Designing a nanobody against an archaeal DUF4258 domain-containing protein

The target, a DUF4258 domain-containing protein from unclassified archaea, had this sequence: MVVEGHLIKKKMKINDFLDYVKNYDNDSIECTKHTFFRFSDKQINDWMNCEKVKTYIKGNIPLFIGEQNNGCYAVFYQFEQKKAIKIIVDVKPEKIKIVTLYVVDKKSIPKKIK

The starting nanobody, numbered sequentially along its chain, had this one: QVKLEESGGGLVQAGGSLRLSCAASGRTSSISMMGWFRQTPGKERELVAAIFLYGPVTHYADSVKGRFTISRDNAKSTVYLQMNSLKPEDTAVYYCAALNLSEAKTYWGPGTQVTVSS

Structure prediction before any mutation:
Amino acid sequence: MVVEGHLIKKKMKINDFLDYVKNYDNDSIECTKHTFFRFSDKQINDWMNCEKVKTYIKGNIPLFIGEQNNGCYAVFYQFEQKKAIKIIVDVKPEKIKIVTLYVVDKKSIPKKIK
Amino acid sequence: QVKLEESGGGLVQAGGSLRLSCAASGRTSSISMMGWFRQTPGKERELVAAIFLYGPVTHYADSVKGRFTISRDNAKSTVYLQMNSLKPEDTAVYYCAALNLSEAKTYWGPGTQVTVSS
């Protein structure tokens, strides 16, 4: 089954996101079973795990943040000259869920959403 | 195709310092993270330190925090591991590694021996 992509309808201010994430302790940020669906168990154990992604989100400044039609936020981070890391987060008053992450072309980052 | 070449290993007295270097060549624009793993005989490789190449975030194993520092020089496609206050327990083969996040693929260097004598 192919999962359809979600459209980004609204931009979020970067400083609002950074302030929001800083107010959550590590126990209030969680991953799902699908967060690392592109990685093998070995790659997850060696390089990428939930604690490292939490540290990454808290320590990096996004290029762009947009609210998707489903209410999740797509957060884009500089990765390469022409690539970005896209992290999908579900933000609730009491917790943040890291839904998934993957690499995209920077061309996919919306340019005209206000 | 990414090739990694380590340098800077060797023999050092306990309490001493070494600086490891890892130069990346080939399709280095595809690399998202670089880091250092180490391995002793009979044990699995363990992550020592890692750095994202397009951000300030670093990670360290608990056993090396405060003693080791990872850094990068993007112009040279090179990552460094400054190892201070070395202990005999740090003796291992150190491997440079690079992660291509897009393909979930790890490239490994050939390894360099670090030996810490008492």
């Amino acid at each position: 089954m192919v999962v359809e992509g979600h459209l980004i309808k609204k931009k979020m201010k970067i400083n609002d996101f950074l302030d929001y994430v800083k107010n959550y302790d590590n126990d209030s940020i969680e991953c799902t079973k699908h967060t690392f669906f592109r990685f093998s168990d070995k790659q997850i154990n060696d390089w990428m795990n939930c604690e490292k992604v939490k540290t990454y989100i808290k320590g990096n400044i996004p290029l762009f943040i947009g609210e998707q039609n489903n209410g999740c936020y797509a957060v884009f981070y500089q990765f390469e000259q022409k690539k970005a890391i896209k992290i999908i987060v579900d933000v609730k008053p009491e917790k943040i869920k890291i839904v998934t992450l993957y690499v995209v072309d920077k061309k996919s980052i919306p340019k005209k959403i206000k | 195709q990414v090739k990694l070449e380590e340098s800077g290993g060797g023999l050092v007295q306990a309490g001493g310092s070494l600086r490891l270097s890892c130069a990346a060549s080939g399709r280095t624009s595809s690399i998202s993270m670089m880091g250092w793993f180490r391995q002793t005989p009979g044990k699995e490789r363990e992550l020592v330190a890692a750095i994202f190449l397009y951000g300030p975030v670093t990670h360290y194993a608990d056993s090396v925090k405060g003693r080791f520092t990872i850094s990068r020089d993007n112009a040279k496609s090179t990552v460094y591991l400054q190892m201070n206050s070395l202990k005999p327990e740090d003796t291992a083969v150190y491997y440079c590694a690079a992660l291509n996040l897009s393909e979930a693929k790890t490239y490994w260097g050939p390894g360099t021996q670090v030996t810490v004598s008492s």

All structures and changes in binding were predicted by computer, and none was measured in the laboratory.

With N100S in CDR3, the nanobody was predicted to grip the target far better. Asn100 had made no steady contact, and Ser100 only grazed the target's Glu80. However, the binder's Ser29 gained a backbone-to-backbone hydrogen bond with the target's Gln81, so the smaller side chain may have let neighboring loops settle into place. This variant became the working design.

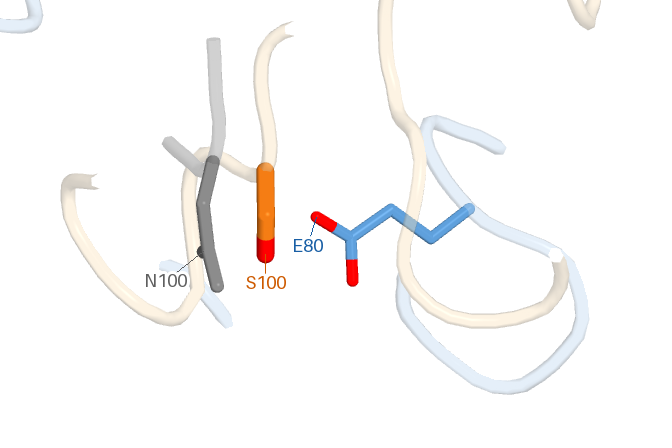
N100S near the target's Glu80, with the old side chain in gray, the new one in orange and target residues in blue. These views use one predicted model apiece and draw its polar contacts as dashes; the description keeps to bonds found in a majority of the models.

Together, G55Q in CDR2 and L99M in CDR3 were predicted to make a much poorer binder than the working design. Gly55 had lain at the edge of the target's Asn60, and Leu99 had rested against its Trp47. The variant could not be placed reliably on the target, which left the role of each replacement unclear. Neither was kept.

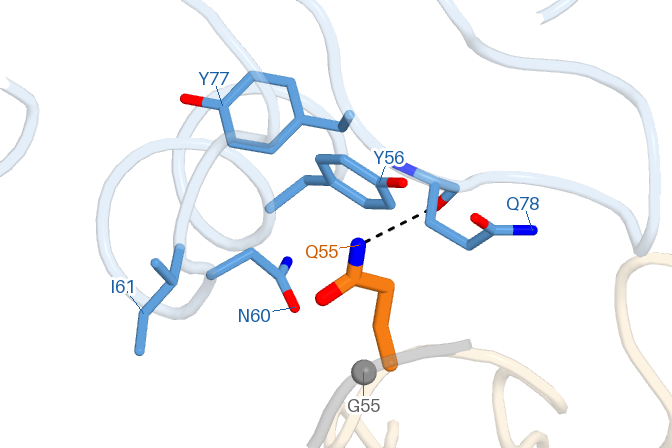
G55Q near the target's Tyr56, Asn60 and Gln78.

For the design with I31V in CDR1 and Y54F in CDR2, predicted affinity fell sharply. Ile31 had only brushed the target's Phe79 and Glu80, whereas Tyr54 had lain along target residues Gln78 to Gln81 and hydrogen-bonded to the Gln81 backbone. No dependable complex emerged. The missing tyrosine hydroxyl was a plausible cause, but it was not tested alone, and the pair was dropped.

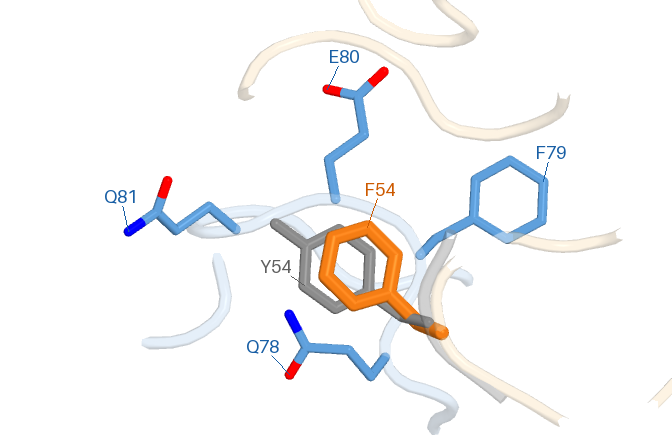
Y54F beside target residues Gln78 to Gln81.

The variant carrying V57A in CDR2 and L101N in CDR3 was predicted to associate far less readily and was set aside. Ala57 gave up valine's contact with the target's Gly59, though its backbone bonded to Asn60. Asn101 still met the target's Phe79 and Val103 but lost Ile44, and the binder's Met33 and Phe52 parted from the target's Met48. Both replacements removed nonpolar surface, which probably loosened the packing.

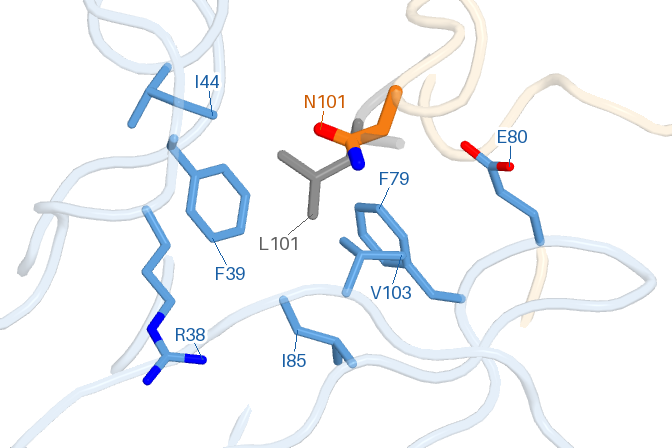
L101N among the target's Ile44, Phe79, Glu80 and Val103.

Next to the working design, the S100A variant bound worse in the prediction. Alanine grazed the target's Glu80 just as serine had, but the binder's Ser32 lost a hydrogen bond to that glutamate. Small size alone was evidently not enough, and the hydroxyl may have helped organize the loops. Ser100 stayed.

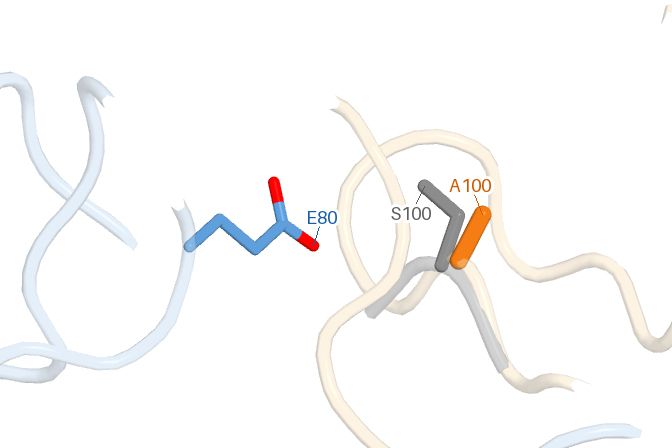
S100A near the target's Glu80.

Combining S32A in CDR1 with V57L appeared to leave computed affinity much lower. Ser32 had touched the target's Phe79 and bonded to Glu80, while Val57 had fitted against its Tyr56 and Gly59. The variant had no reliable binding geometry, so the lost hydroxyl and the added bulk could not be judged separately. Both were discarded.

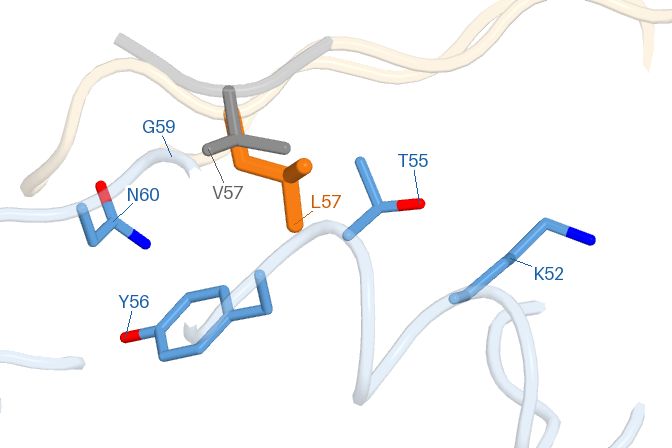
V57L, overlaid on the earlier design's pose, near the target's Thr55, Tyr56 and Gly59.

With G55R alone, the nanobody was predicted to grip far worse, and glycine was retained. Gly55 had made only a glancing contact with the target's Asn60, and arginine left no trustworthy complex. Together with the glutamine result, this suggested little room for a long side chain.

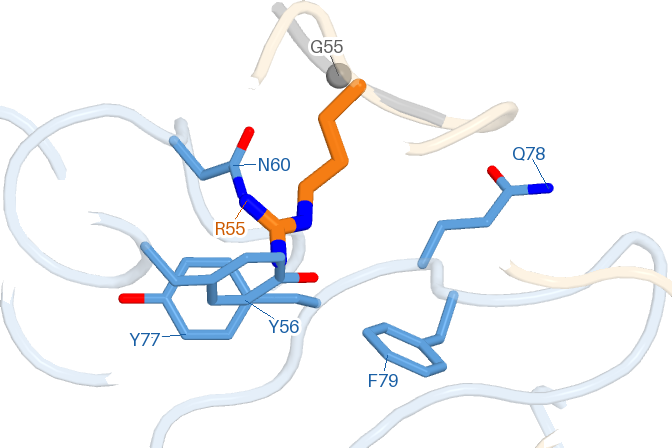
G55R, overlaid on the earlier design's pose, near the target's Tyr56, Asn60 and Phe79.

F52L in CDR2 was predicted to make a poorer binder and was not adopted. Phe52 had spanned the target's Met48, Tyr56 and Phe79, but leucine reached only Phe79. Hydrogen bonds from the binder's Ser32 and Tyr54 also disappeared. A broad, flat ring seemed to suit this partly aromatic surface better than a branched chain.

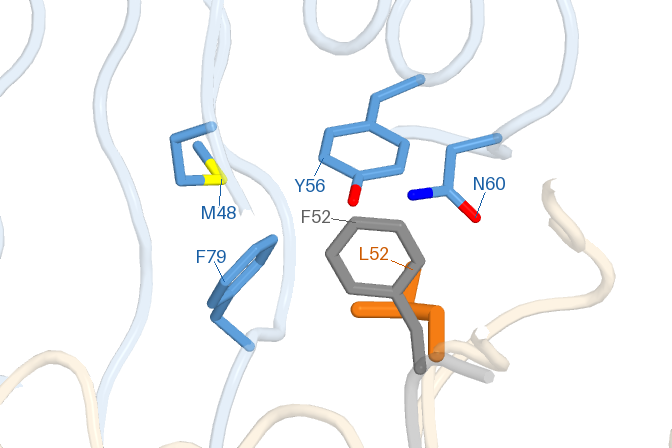
F52L among the target's Met48, Tyr56 and Phe79.

For the design with S32G and the CDR3 replacement K105E, predicted affinity dropped steeply. Glycine removed the side chain that had bonded to the target's Glu80, and glutamate reversed a charge lying just within reach of its Gln43. Without a credible model of the complex, neither could be singled out, and both were abandoned.

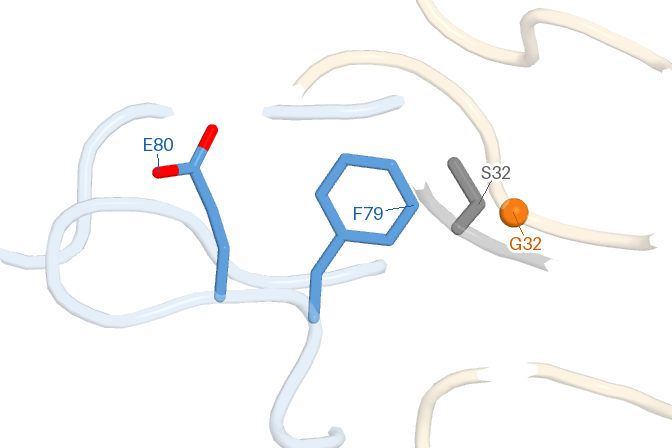
S32G beside the target's Phe79 and Glu80.

The variant combining S30D in CDR1 with L99G was predicted to associate less readily and was passed over. Asp30 put a negative charge near the target's Glu80, and Gly99 retained little of leucine's contact with Trp47. The binder's Leu101 also shifted from the target's Ile44 toward Phe39 and Gln43. Lost cover over the tryptophan was a reasonable explanation, although the effect of the charge was not isolated.

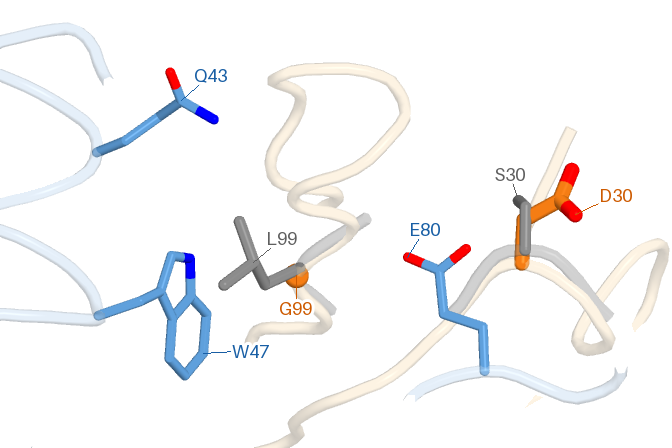
L99G and S30D with the target's Gln43, Trp47 and Glu80.

Compared with the working design, the Y54K variant was predicted to bind far worse. It found no convincing position on the target. A flexible, charged lysine presumably could not reproduce the ring's fit along target residues Gln78 to Gln81, and Tyr54 was kept.

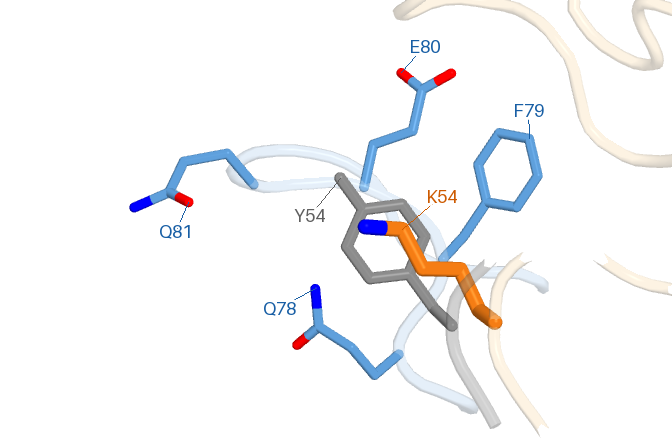
Y54K beside target residues Gln78 to Gln81.

S30N, paired with T106N in CDR3, seemed to leave computed affinity about where it was. Asn30 brushed the target's Glu80 as serine had. Asn106 kept a hydrogen bond to the target's Trp47, but lost threonine's packing on that ring and its hydrogen bonds to Gln43. The contacts did not explain why these losses cost so little. The working design was unchanged.

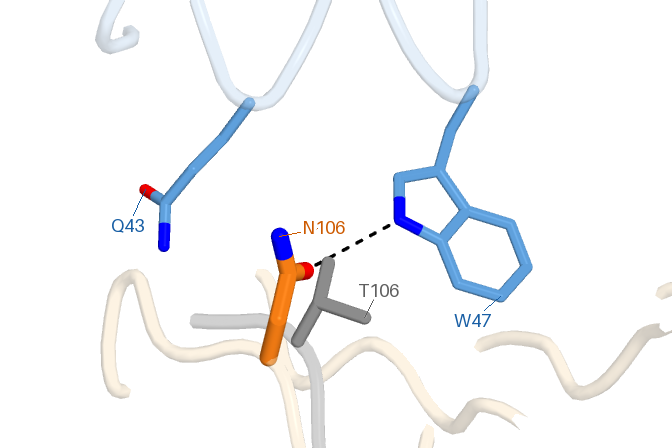
T106N beside the target's Gln43 and Trp47.

With S30Q, the predicted grip was about the same, and the replacement was not kept. Glutamine, like serine, scarcely reached the target's Glu80, as would be expected of a tolerant position at the rim of the interface.

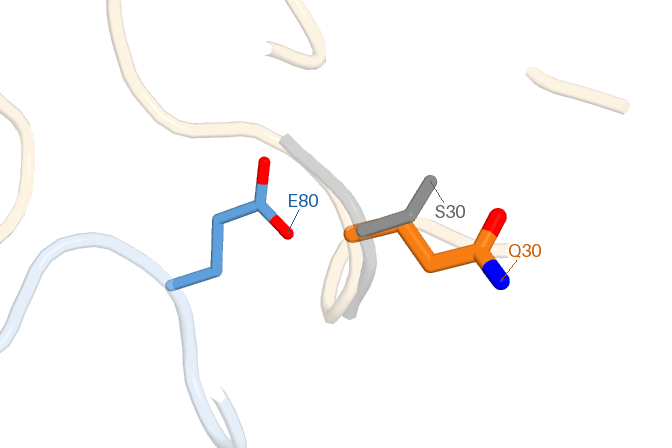
S30Q near the target's Glu80.

F52Y was predicted to make a better binder and entered the working design. Tyrosine preserved the ring contacts with the target's Tyr56 and Phe79 while giving up Met48, and the binder's Val57 gained contact with the target's Thr55. The binder's Tyr54 lost its bond to the target's Gln81 backbone. The result supported an aromatic ring here, but no new hydrogen bond accounted for the gain.

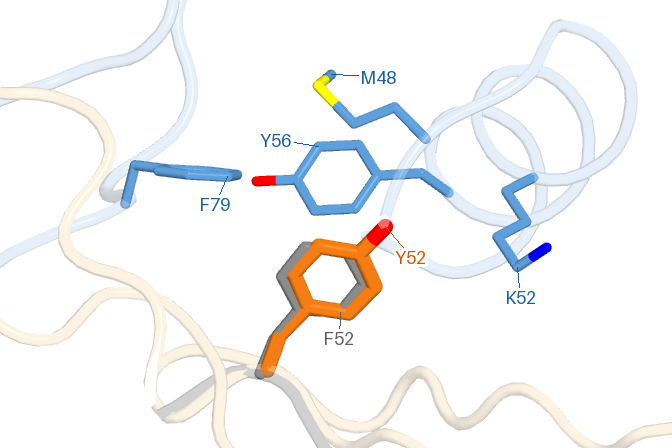
F52Y among the target's Met48, Lys52, Tyr56 and Phe79.

For the H59Y variant in CDR2, predicted affinity fell. His59 had touched the target's Lys52 and Thr55, whereas tyrosine met only Lys52. Contacts gained elsewhere, including the restored bond from the binder's Tyr54, did not compensate. The smaller ring may have fitted this helix better, and histidine remained.

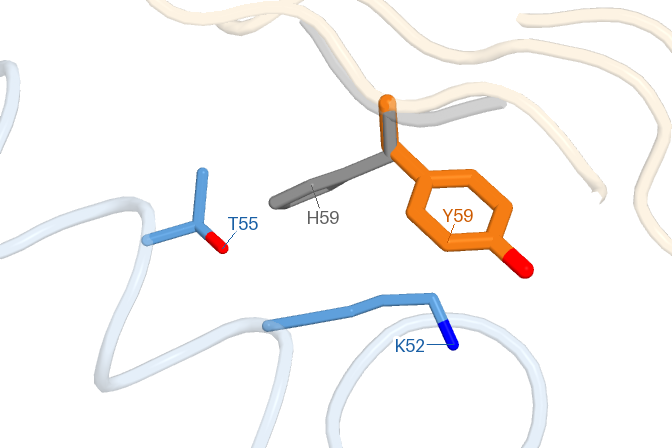
H59Y beside the target's Lys52 and Thr55.

The S29D variant in CDR1 was predicted to associate about as readily as the working design and was not carried forward. Aspartate kept both the packing and the backbone-to-backbone hydrogen bond with the target's Gln81. An interaction made through the main chain probably depended little on the side chain.

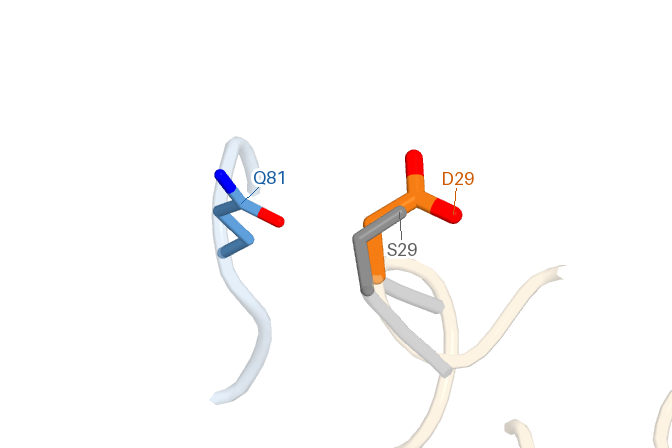
S29D beside the target's Gln81.

The variant with G55S and L101M bound better than the working design in the prediction, and both replacements were adopted. Ser55 turned glycine's marginal contact with the target's Asn60 into a hydrogen bond. Met101 kept leucine's contacts with the target's Phe79 and Val103 and its backbone bond to Glu80, while exchanging Phe39 for Ile44. Either the short polar group or the flexible nonpolar chain could have supplied the gain.

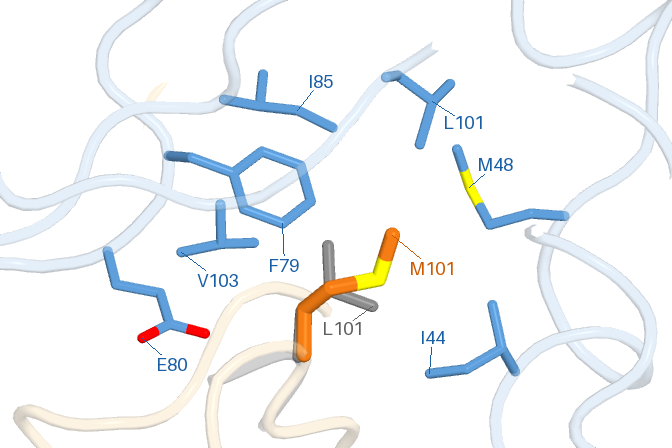
L101M among the target's Ile44, Phe79, Glu80 and Val103.

S30E, together with A104R in CDR3, appeared to leave computed affinity higher, and the pair joined the working design. Glu30 remained on the fringe of the target's Glu80. Ala104 had only skimmed the target's Asp41, Gln43 and Ile44, but the long arginine reached the backbone of its Arg38 and formed a hydrogen bond. The binder's Leu99 also gained the target's Ile44. Arginine was the likelier contributor, though it was not tested alone.

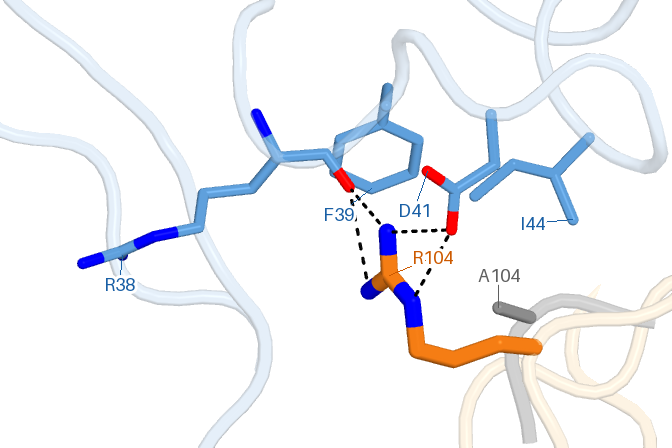
A104R near the target's Arg38, Phe39, Asp41 and Ile44.

With S55A and the CDR3 replacement A97Q, the nanobody was predicted to grip far worse, and neither was retained. Ala55 lost the hydrogen bond to the target's Asn60 and leaned on Tyr56 instead. Gln97 added a hydrogen bond to the target's Trp47, against which alanine had simply packed. However, the binder's Thr106 lost its hold on that tryptophan and on the target's Gln43 backbone, suggesting that glutamine had crowded it out.

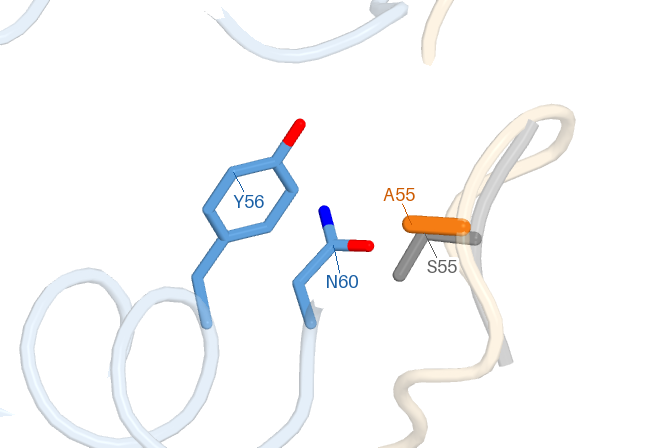
S55A near the target's Tyr56 and Asn60.

The best design carried S30E, F52Y, G55S, N100S, L101M and A104R. It had a confidently modelled interface and was predicted to bind far better than the starting nanobody.

Its sequence was: QVKLEESGGGLVQAGGSLRLSCAASGRTSEISMMGWFRQTPGKERELVAAIYLYSPVTHYADSVKGRFTISRDNAKSTVYLQMNSLKPEDTAVYYCAALSMSERKTYWGPGTQVTVSS

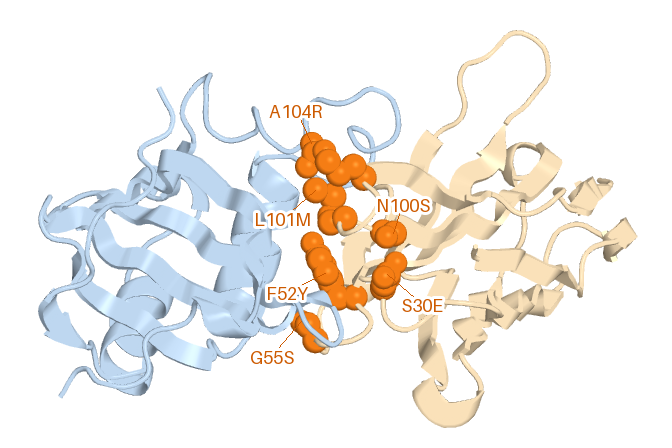
The final complex, with the target in pale blue, the binder in pale orange and side chains that differ from the start as orange spheres.

Overall, the predictions favored close packing around the target's Trp47 and Phe79. The binder enclosed Trp47 with Met33, Phe37, Ala50, Ala97, Leu99 and Thr106, and placed the nonpolar Met101 against the target's Phe39, Ile44, Phe79 and Val103. Tyrosine was preferred at binder position 52, against the target's Tyr56 and Phe79, and at 54, along its Gln78 to Gln81. The binder's Val57 and His59 covered the adjoining helix.

Around this core, the predictions favored serine at binder position 100, and the best design had short polar side chains at 32 and 55 and a far-reaching arginine at 104. Positions 29 and 30 tolerated polar replacements. The changes to avoid were loss of the ring at 52 or 54, a long side chain at 55 and tyrosine at 59. Less certainly, because they were tested only in pairs, the predictions also disfavored removing the hydroxyl at 32, replacing Val57, enlarging Ala97 and stripping nonpolar bulk from 99 or 101.